Edits to a minibinder against a Bacillaceae core-binding domain protein

The target was the core-binding (CB) domain-containing protein from Bacillaceae.

Target sequence: MLLEDILEEYDYYCISKRFTRKTLINKRQELKQFKRFMTEKRGIVELESITTHDIKAYMRYKQKSGLKPQSIVSMLKMIRAFFLGVKKRNVSKKI

Starting minibinder: SEEEFEAIVEEGMKIKKNGSDEIFKVLDDNGLSFEEKLDIIIKIAEETIVKRDEVYEKMDEIE

Modelled complex:
């Protein structure tokens, strides 16, 4: 699953949750920063390619930039949700 | 007072550092899967936010 496609799915999910416009803008900015970091500094374009080392690098990067812990929590929850979604598809896909 | 304000800020910074240290310890644990690491570090981060917010509520008590 491309990180760009995750931006589209996350936007759809946020709209279905009826978040405020300000909250939607903030969540889009958080995901955009995450995607940019992974593509530009780690060379990663697919969710399945993200490792523990990449998560560590992102967290250190955000700490240097004046980390807001709630934005990190939101990002980690999104990664977990999509990782579990990929895992479910792989299980059901087979056999 | 300024002393009270600075003490609250320092306590909040310690809470954030302790939470960060715990998260990196989990990320370095080779006995955990990627999914397990995500589950645990999210819980640590949420607990850290709660602790920090409780400390910062003391700022509202400073006049």
């Amino acid at each position: 699953m491309l990180l760009e496609d995750i931006l589209e799915e996350y936007d759809y999910y946020c709209i279905s949750k009826r978040f405020t416009r300000k909250t939607l803008i903030n969540k889009r900015q958080e995901l955009k920063q995450f995607k940019r970091f992974m593509t530009e500094k780690r060379g990663i374009v697919e969710l399945e390619s993200i490792t523990t080392h990449d998560i560590k690098a992102y967290m250190r990067y955000k700490q240097k930039s004046g980390l807001k812990p709630q934005s990190i929590v939101s990002m980690l929850k999104m990664i977990r949700a999509f990782f579990l979604g990929v895992k479910k598809r792989n299980v059901s896909k087979k056999i | 007072s300024e002393e009270e304000f600075e003490a609250i800020v320092e306590e909040g910074m310690k809470i954030k550092k302790n939470g960060s240290d715990e998260i990196f310890k989990v990320l370095d644990d080779n006995g955990l899967s990627f999914e397990e690491k995500l589950d645990i570090i999210i819980k640590i981060a949420e607990e850290t936010i709660v602790k920090r917010d409780e400390v910062y509520e003391k700022m509202d008590e400073i006049e």

All structures and binding changes described here were computed predictions, not measurements.

Design 1. With D28Y/E35N introduced, binding was predicted to weaken. The binder's Asp28, in a loop, and Glu35, in helix 2, had formed salt bridges with the target's Lys56 and Lys87 respectively, and Glu35 had also rested against target Phe83. Neither tyrosine nor asparagine carries the charge to keep such a bridge. The variant could not be placed reliably on the target, and neither edit could be blamed alone. The starting design remained the incumbent.

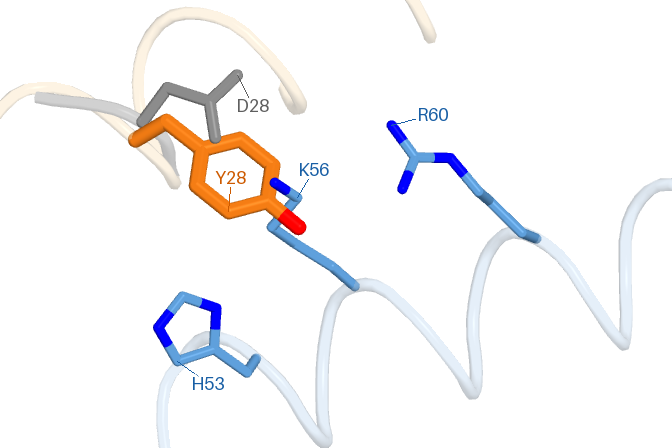
D28Y laid onto the earlier pose near target His53, Lys56 and Arg60, with the old side chain gray, the new one orange and target residues blue. Dashes in these pictures mark polar contacts in a single prediction; the text goes by what most predictions agree on, which may be fewer bonds.

Design 2. After F34S/D53S, the complex was expected to form less readily. Phe34, in the binder's helix 2, had packed against the target's Thr51, Thr52, Ile55 and Phe83, whereas binder Asp53 had only grazed target Gln70. No dependable pose emerged. Exchanging a large ring for a small polar group seemed the likelier cause, although the pairing left that unproven.

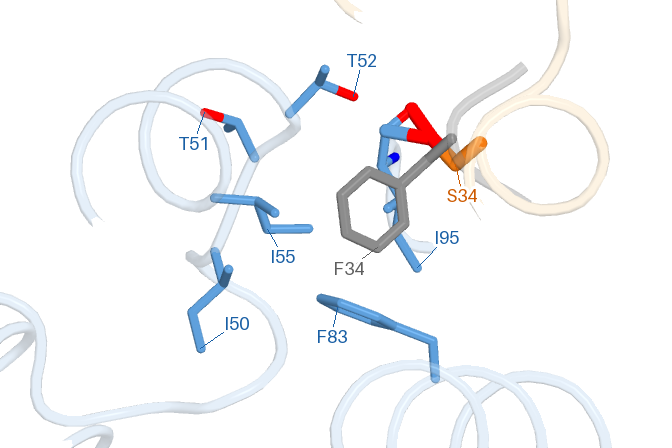
F34S beside target Thr51, Thr52, Ile55 and Phe83.

Design 3. Predicted binding after F34Y/I41R was weaker. Tyrosine kept the ring at binder position 34 but added a hydroxyl, which is costly to bury without a partner. Arginine put a long, charged side chain where Ile41, also in helix 2, had touched the target's Leu76. Either could have disturbed the nonpolar packing, but the pose was too uncertain to tell.

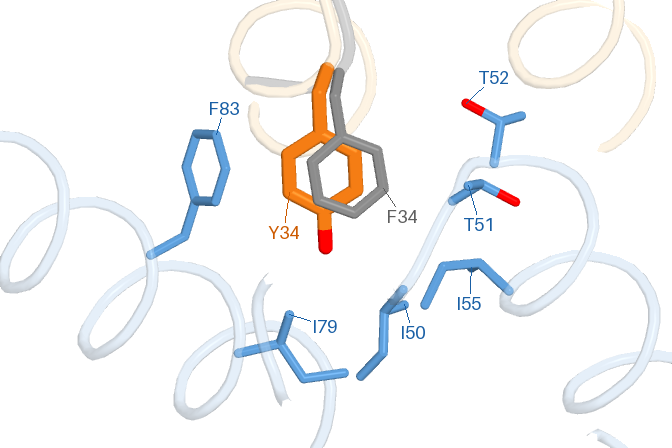
F34Y laid onto the earlier pose, near target Thr52, Ile55, Ile79 and Phe83.

Design 4. The E46I variant was compared with the incumbent, and its predicted binding was judged worse. Glu46, in the binder's helix 2, had made a salt bridge with the target's Lys77. Isoleucine cannot pair with a charge, and the variant had no well-defined placement. Since this was a single edit, it suggested that the acid was useful here.

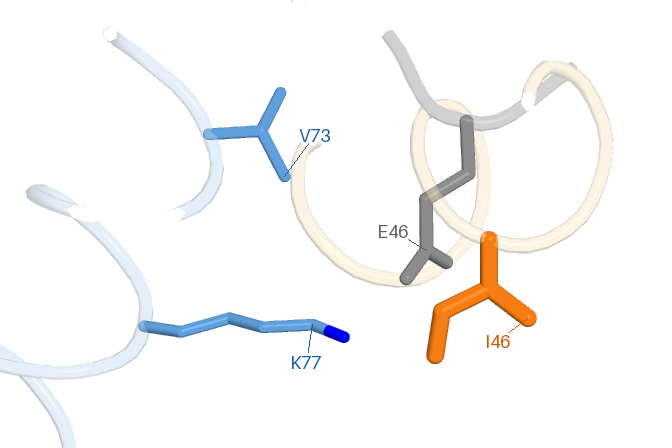
E46I with target Val73 and Lys77.

Design 5. With E35L, the binder was predicted to hold the target far more tightly. Glu35 had touched the target's Phe83 and formed a salt bridge with Lys87. Leucine kept the Phe83 contact, reached target Leu84 and lay against Lys87, whose long hydrocarbon stem can serve as a packing surface. This patch apparently rewarded nonpolar contact more than charge pairing. Elsewhere, the backbone of binder Leu27 gained a hydrogen bond to target Thr52, while binder Ser20 and Phe24 lost touch with target Gln63. This design became the incumbent.

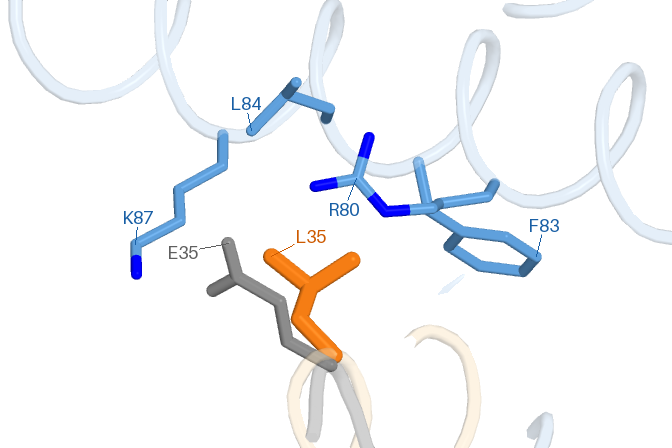
E35L among target Arg80, Phe83, Leu84 and Lys87.

Design 6. Introducing K37E/L38I was predicted to weaken binding greatly. In the binder's helix 2, Lys37 had packed against and hydrogen-bonded to the target's Thr52, and Leu38 had leaned on target Arg80. One edit reversed a charge, and the other moved a side-chain branch next to the backbone, where helices tolerate it less well. With no trustworthy pose, their effects could not be separated.

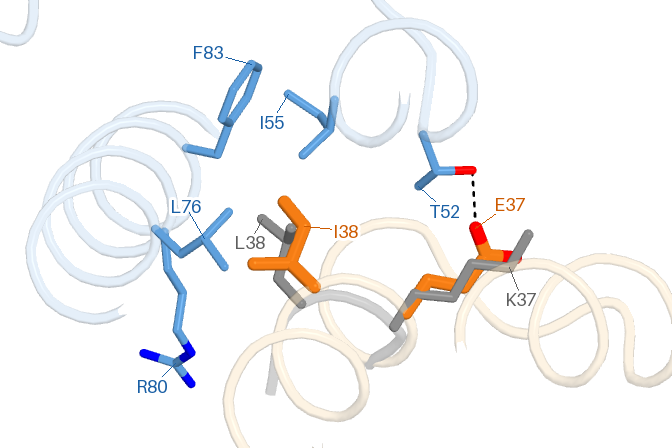
K37E/L38I near target Thr52, Ile55, Leu76, Arg80 and Phe83.

Design 7. After F24Y/E46L, the complex was expected to form about as readily as the incumbent's. Phe24, in the binder's helix 1, had packed against the target's Lys56 and Arg60. Tyrosine stayed on Lys56 and made a hydrogen bond to Arg60. At binder position 46, leucine kept glutamate's contact with target Val73 but gave up the salt bridge to Lys77. The even result could have meant two neutral edits or two that cancelled. Neither was carried forward from this design.

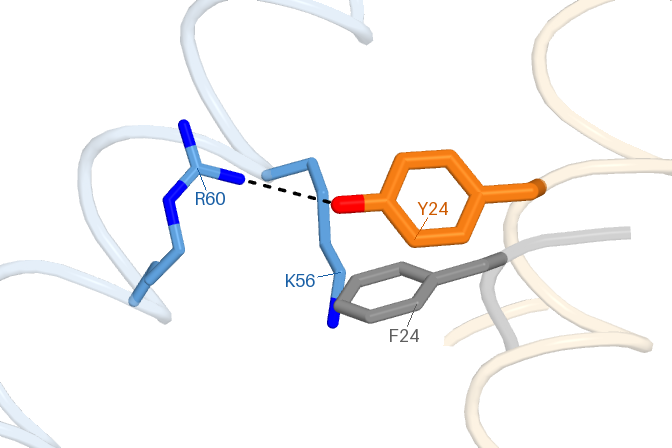
F24Y from the F24Y/E46L variant, with target Lys56 and Arg60.

Design 8. Predicted binding after F24Y alone was stronger. Binder Tyr24 packed against the target's Lys56, this time without a bond to Arg60, so that bond could not explain the gain. Helix 1 seemed instead to settle differently: binder Ile23 met Lys56, and Leu27 packed against target Thr52 and His53. The binder lost Leu27's backbone hydrogen bond, Asp28's salt bridge and Ile41's contact with target Leu76. The same shifts had appeared in design 7, suggesting that E46L had offset the benefit there. This design became the incumbent, carrying F24Y/E35L.

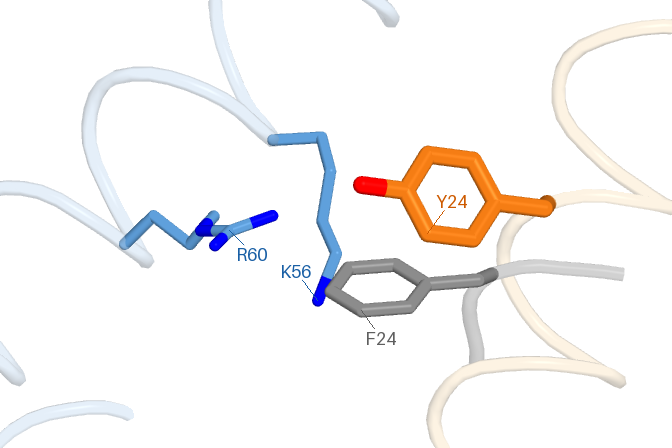
F24Y as a single edit, with target Lys56 and Arg60.

Design 9. The L38D/I49D variant was judged far worse than the incumbent in predicted binding. In the binder's helix 2, Leu38 had packed against the target's Arg80, and Ile49 against Pro69 and Gln70. No reliable pose was found. An aspartate near an arginine might look attractive, but both edits traded a nonpolar side chain for a short, charged one that is hard to strip of water. Their separate costs remained unknown.

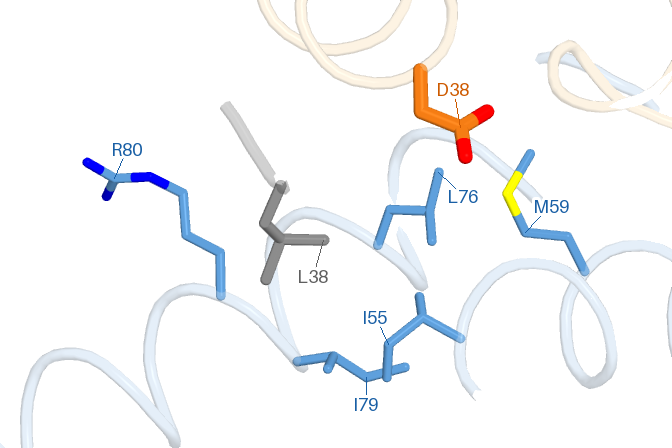
L38D laid onto the earlier pose, near target Ile55, Met59, Leu76, Ile79 and Arg80.

Design 10. With F34L, the binder was predicted to hold the target more loosely. Binder Phe34 had spanned the target's Ile50, Thr51, Thr52, Ile55 and Phe83, whereas leucine reached only Ile55 and Phe83. Some contacts returned elsewhere, including the salt bridge from binder Asp28 to target Lys56, while those with target His53 were lost. Being nonpolar was apparently not enough at position 34, where the breadth of the ring seemed to matter.

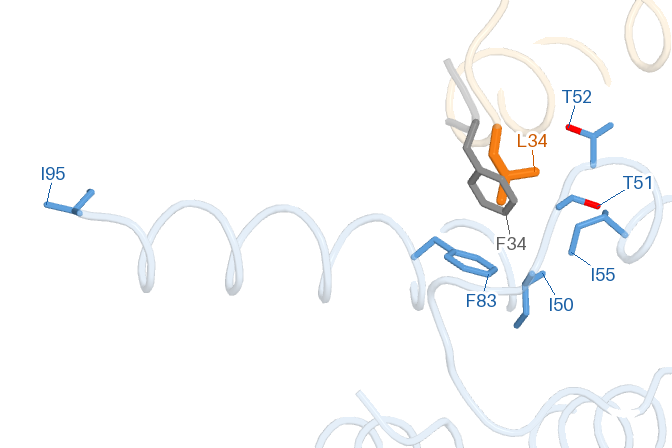
F34L with target Ile50, Thr51, Thr52, Ile55 and Phe83.

Design 11. With D39S introduced, predicted binding stayed about the same. Asp39, in the binder's helix 2, had formed a salt bridge with the target's Arg80, and serine made a hydrogen bond to the same residue. A neutral polar partner therefore seemed sufficient here. The incumbent kept its aspartate.

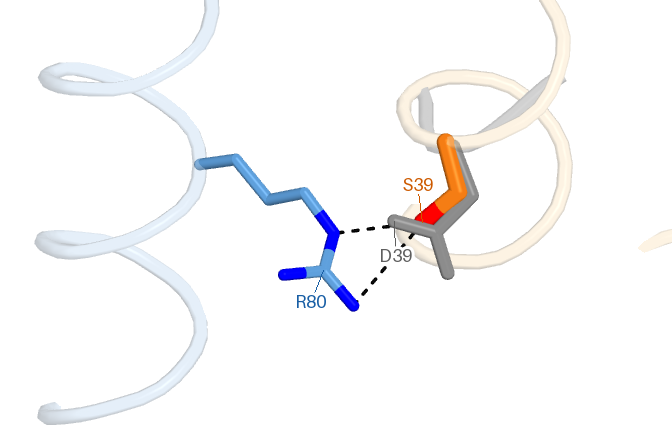
D39S beside target Arg80.

Design 12. After L27S, the complex was expected to form far less readily. Leu27, in the binder's helix 1, had packed against the target's Thr52, His53 and Lys56. Serine merely brushed target Glu48, and the whole binder shifted. Its Ile23 and Tyr24 left Lys56, while its Phe5, Glu6 and Glu10 met target Pro69, Gln63 and Arg60 respectively. These new contacts did not appear to compensate, suggesting that Leu27 helped hold helix 1 in place.

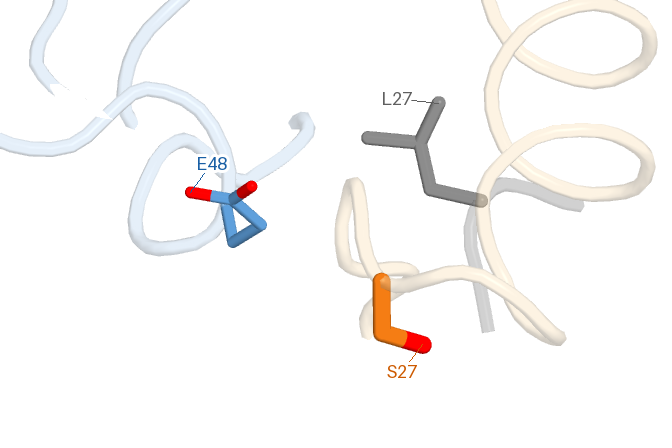
L27S near target Glu48, with the old binder laid onto the new pose.

Design 13. Predicted binding after L27V was far weaker. Valine kept binder position 27 nonpolar, yet the variant had no dependable placement. It is shorter than leucine and less suited to a helix, so it may have failed to reach the target's Thr52, His53 and Lys56. Together with the serine result, this pointed to a need for leucine's length and shape.

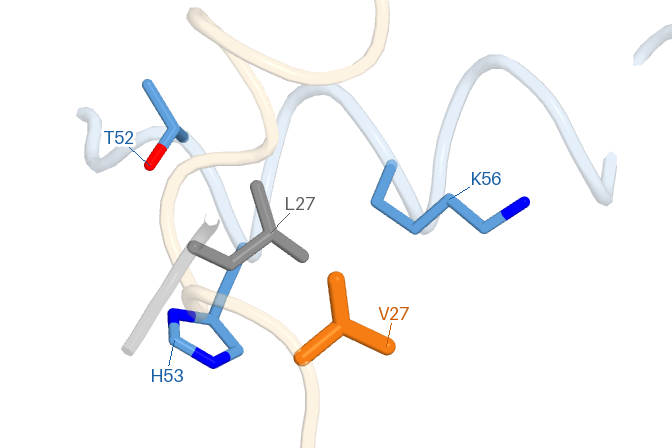
L27V laid onto the earlier pose, near target Thr52, His53 and Lys56.

Design 14. The A45N variant was set against the incumbent, and its predicted binding was judged far worse. Ala45, in the binder's helix 2, had made only glancing contact with the target's Val73, so lost contacts could hardly explain the result. The variant's pose was uncertain. A larger, polar side chain may have crowded a close approach to this nonpolar surface, or asparagine may have destabilized the helix.

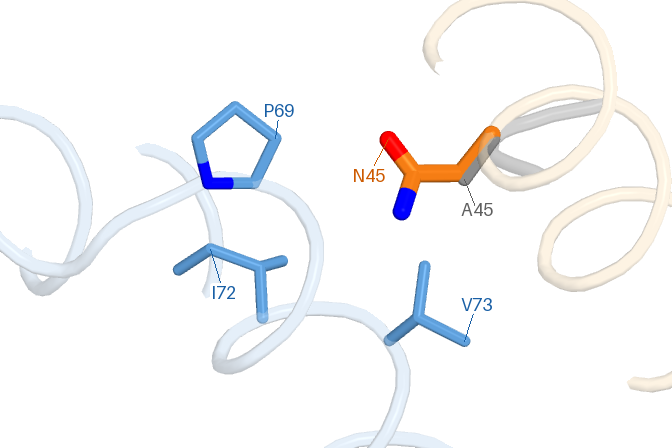
A45N laid onto the earlier pose, near target Pro69, Ile72 and Val73.

Design 15. With I42E, the binder was predicted to hold the target far more loosely. Ile42, in the binder's helix 2, had packed against the target's Leu76, Lys77 and Arg80. Despite those two basic neighbors, glutamate yielded no convincing pose. The likely reading was that this site presented Leu76 and the hydrocarbon stems of the basic residues, making it a nonpolar surface.

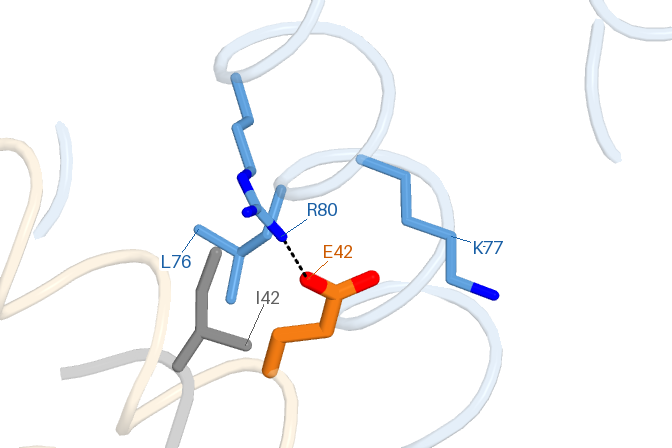
I42E among target Leu76, Lys77 and Arg80.

Design 16. Introducing D28F was predicted to weaken binding greatly. In the incumbent, the binder's loop residue Asp28 had hydrogen-bonded to the target's His53. Phenylalanine could not make that bond, its bulk may have distorted the loop, and the binder could not be positioned reliably. Tyrosine here had also accompanied a predicted loss in design 1, though alongside another edit.

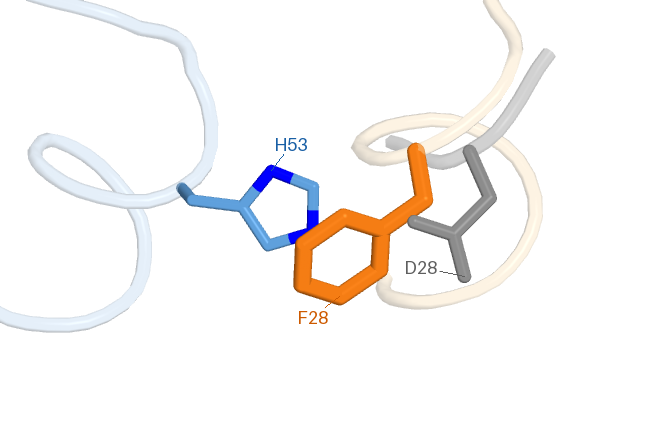
D28F laid onto the earlier pose, beside target His53.

Design 17. After F34A/D39E, the complex was expected to form far less readily. Alanine removed the binder ring that had reached from the target's Ile50 to Phe83, while glutamate lengthened the acid that had paired with target Arg80. No clear pose resulted. Since position 39 had tolerated serine and position 34 had suffered even with leucine, F34A was the likelier cause, though it was not tested alone.

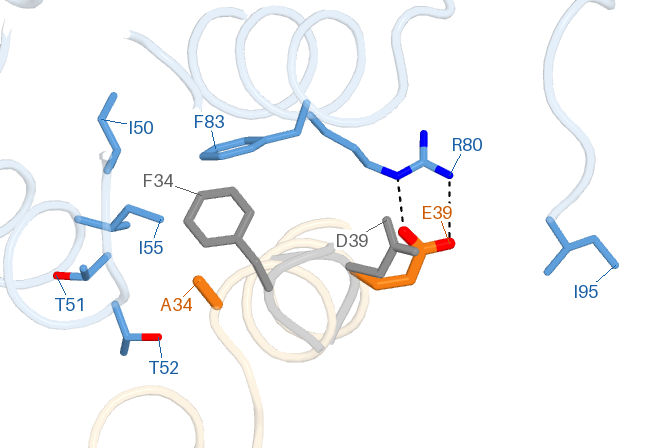
F34A/D39E with target Ile50, Thr52, Ile55, Arg80 and Phe83.

Design 18. Predicted binding after I49A/R52W was stronger. In the binder's helix 2, Ala49 kept the contacts that isoleucine had made with the target's Pro69 and Gln70. Trp52 packed against Pro69, which arginine had only skimmed. Elsewhere, binder Ser20 gained a hydrogen bond to target Lys56, Ile23 met target Met59, and Ile41 met target Thr52. Aromatic rings stack well on proline, and alanine may have made room, but neither edit could be credited alone. This design became the incumbent.

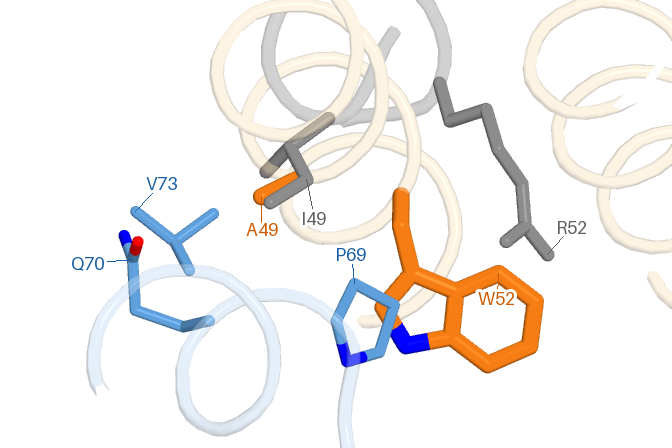
I49A/R52W with target Pro69, Gln70 and Val73.

Design 19. The Y56Q variant was judged about equivalent to the incumbent in predicted binding. Neither tyrosine nor glutamine at this position in the binder's helix 2 made a lasting contact with the target, which probably explained the tolerance. Helix 1 exchanged some contacts, with binder Ser20 bonding to target Gln63 instead of Lys56, to no clear net effect. The edit was not kept.

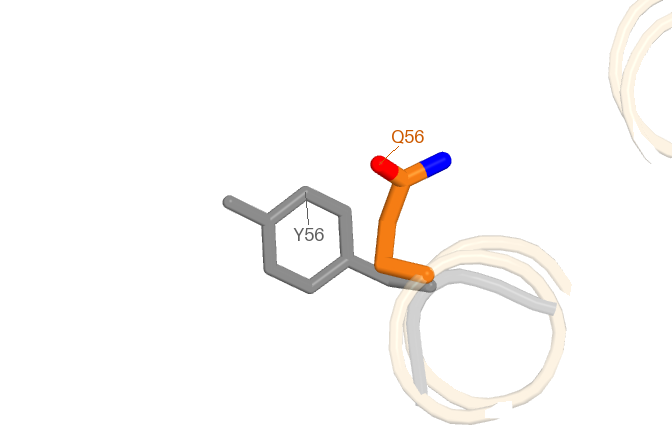
Y56Q with the old binder laid onto the new pose, and no target residue close enough to be drawn.

The best design overall was design 18, carrying F24Y/E35L/I49A/R52W. It had a confidently modelled interface and far better predicted binding than the starting minibinder.

Final sequence: SEEEFEAIVEEGMKIKKNGSDEIYKVLDDNGLSFLEKLDIIIKIAEETAVKWDEVYEKMDEIE

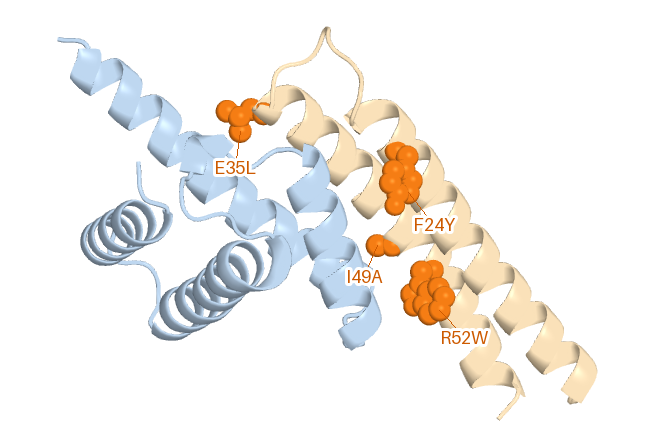
The whole final complex, with the target pale blue, the binder pale orange and the side chains that differ from the start as orange spheres.

For this target, the predictions favored well-fitted nonpolar side chains along both binder helices. Helix 2 needed a phenylalanine at 34 against the target's Ile50 to Thr52, Ile55 and Phe83, a leucine at 35 against Leu84 and Lys87, and an isoleucine at 42 against Leu76, Lys77 and Arg80. Farther along, it did best with alanine at 45, and with alanine at 49 and tryptophan at 52 together against target Pro69. In helix 1, the predictions favored leucine at 27 against target Thr52, His53 and Lys56, and tyrosine at 24 against Lys56. Binder Lys37, Leu38 and Ile41 also lay in the interface, but were changed only in paired edits.

Among the binder's polar positions, the predictions favored Glu46 opposite target Lys77 and Asp28 opposite target His53, while position 39 accepted aspartate or serine opposite Arg80. They argued against shrinking residues 27 or 34, placing an aromatic ring at 28, putting asparagine at 45, or exchanging the acid at 46 for a nonpolar side chain. They also warned against choosing an acid simply because a lysine or arginine lay nearby, since at binder positions 35 and 42 those target residues were better met with nonpolar packing.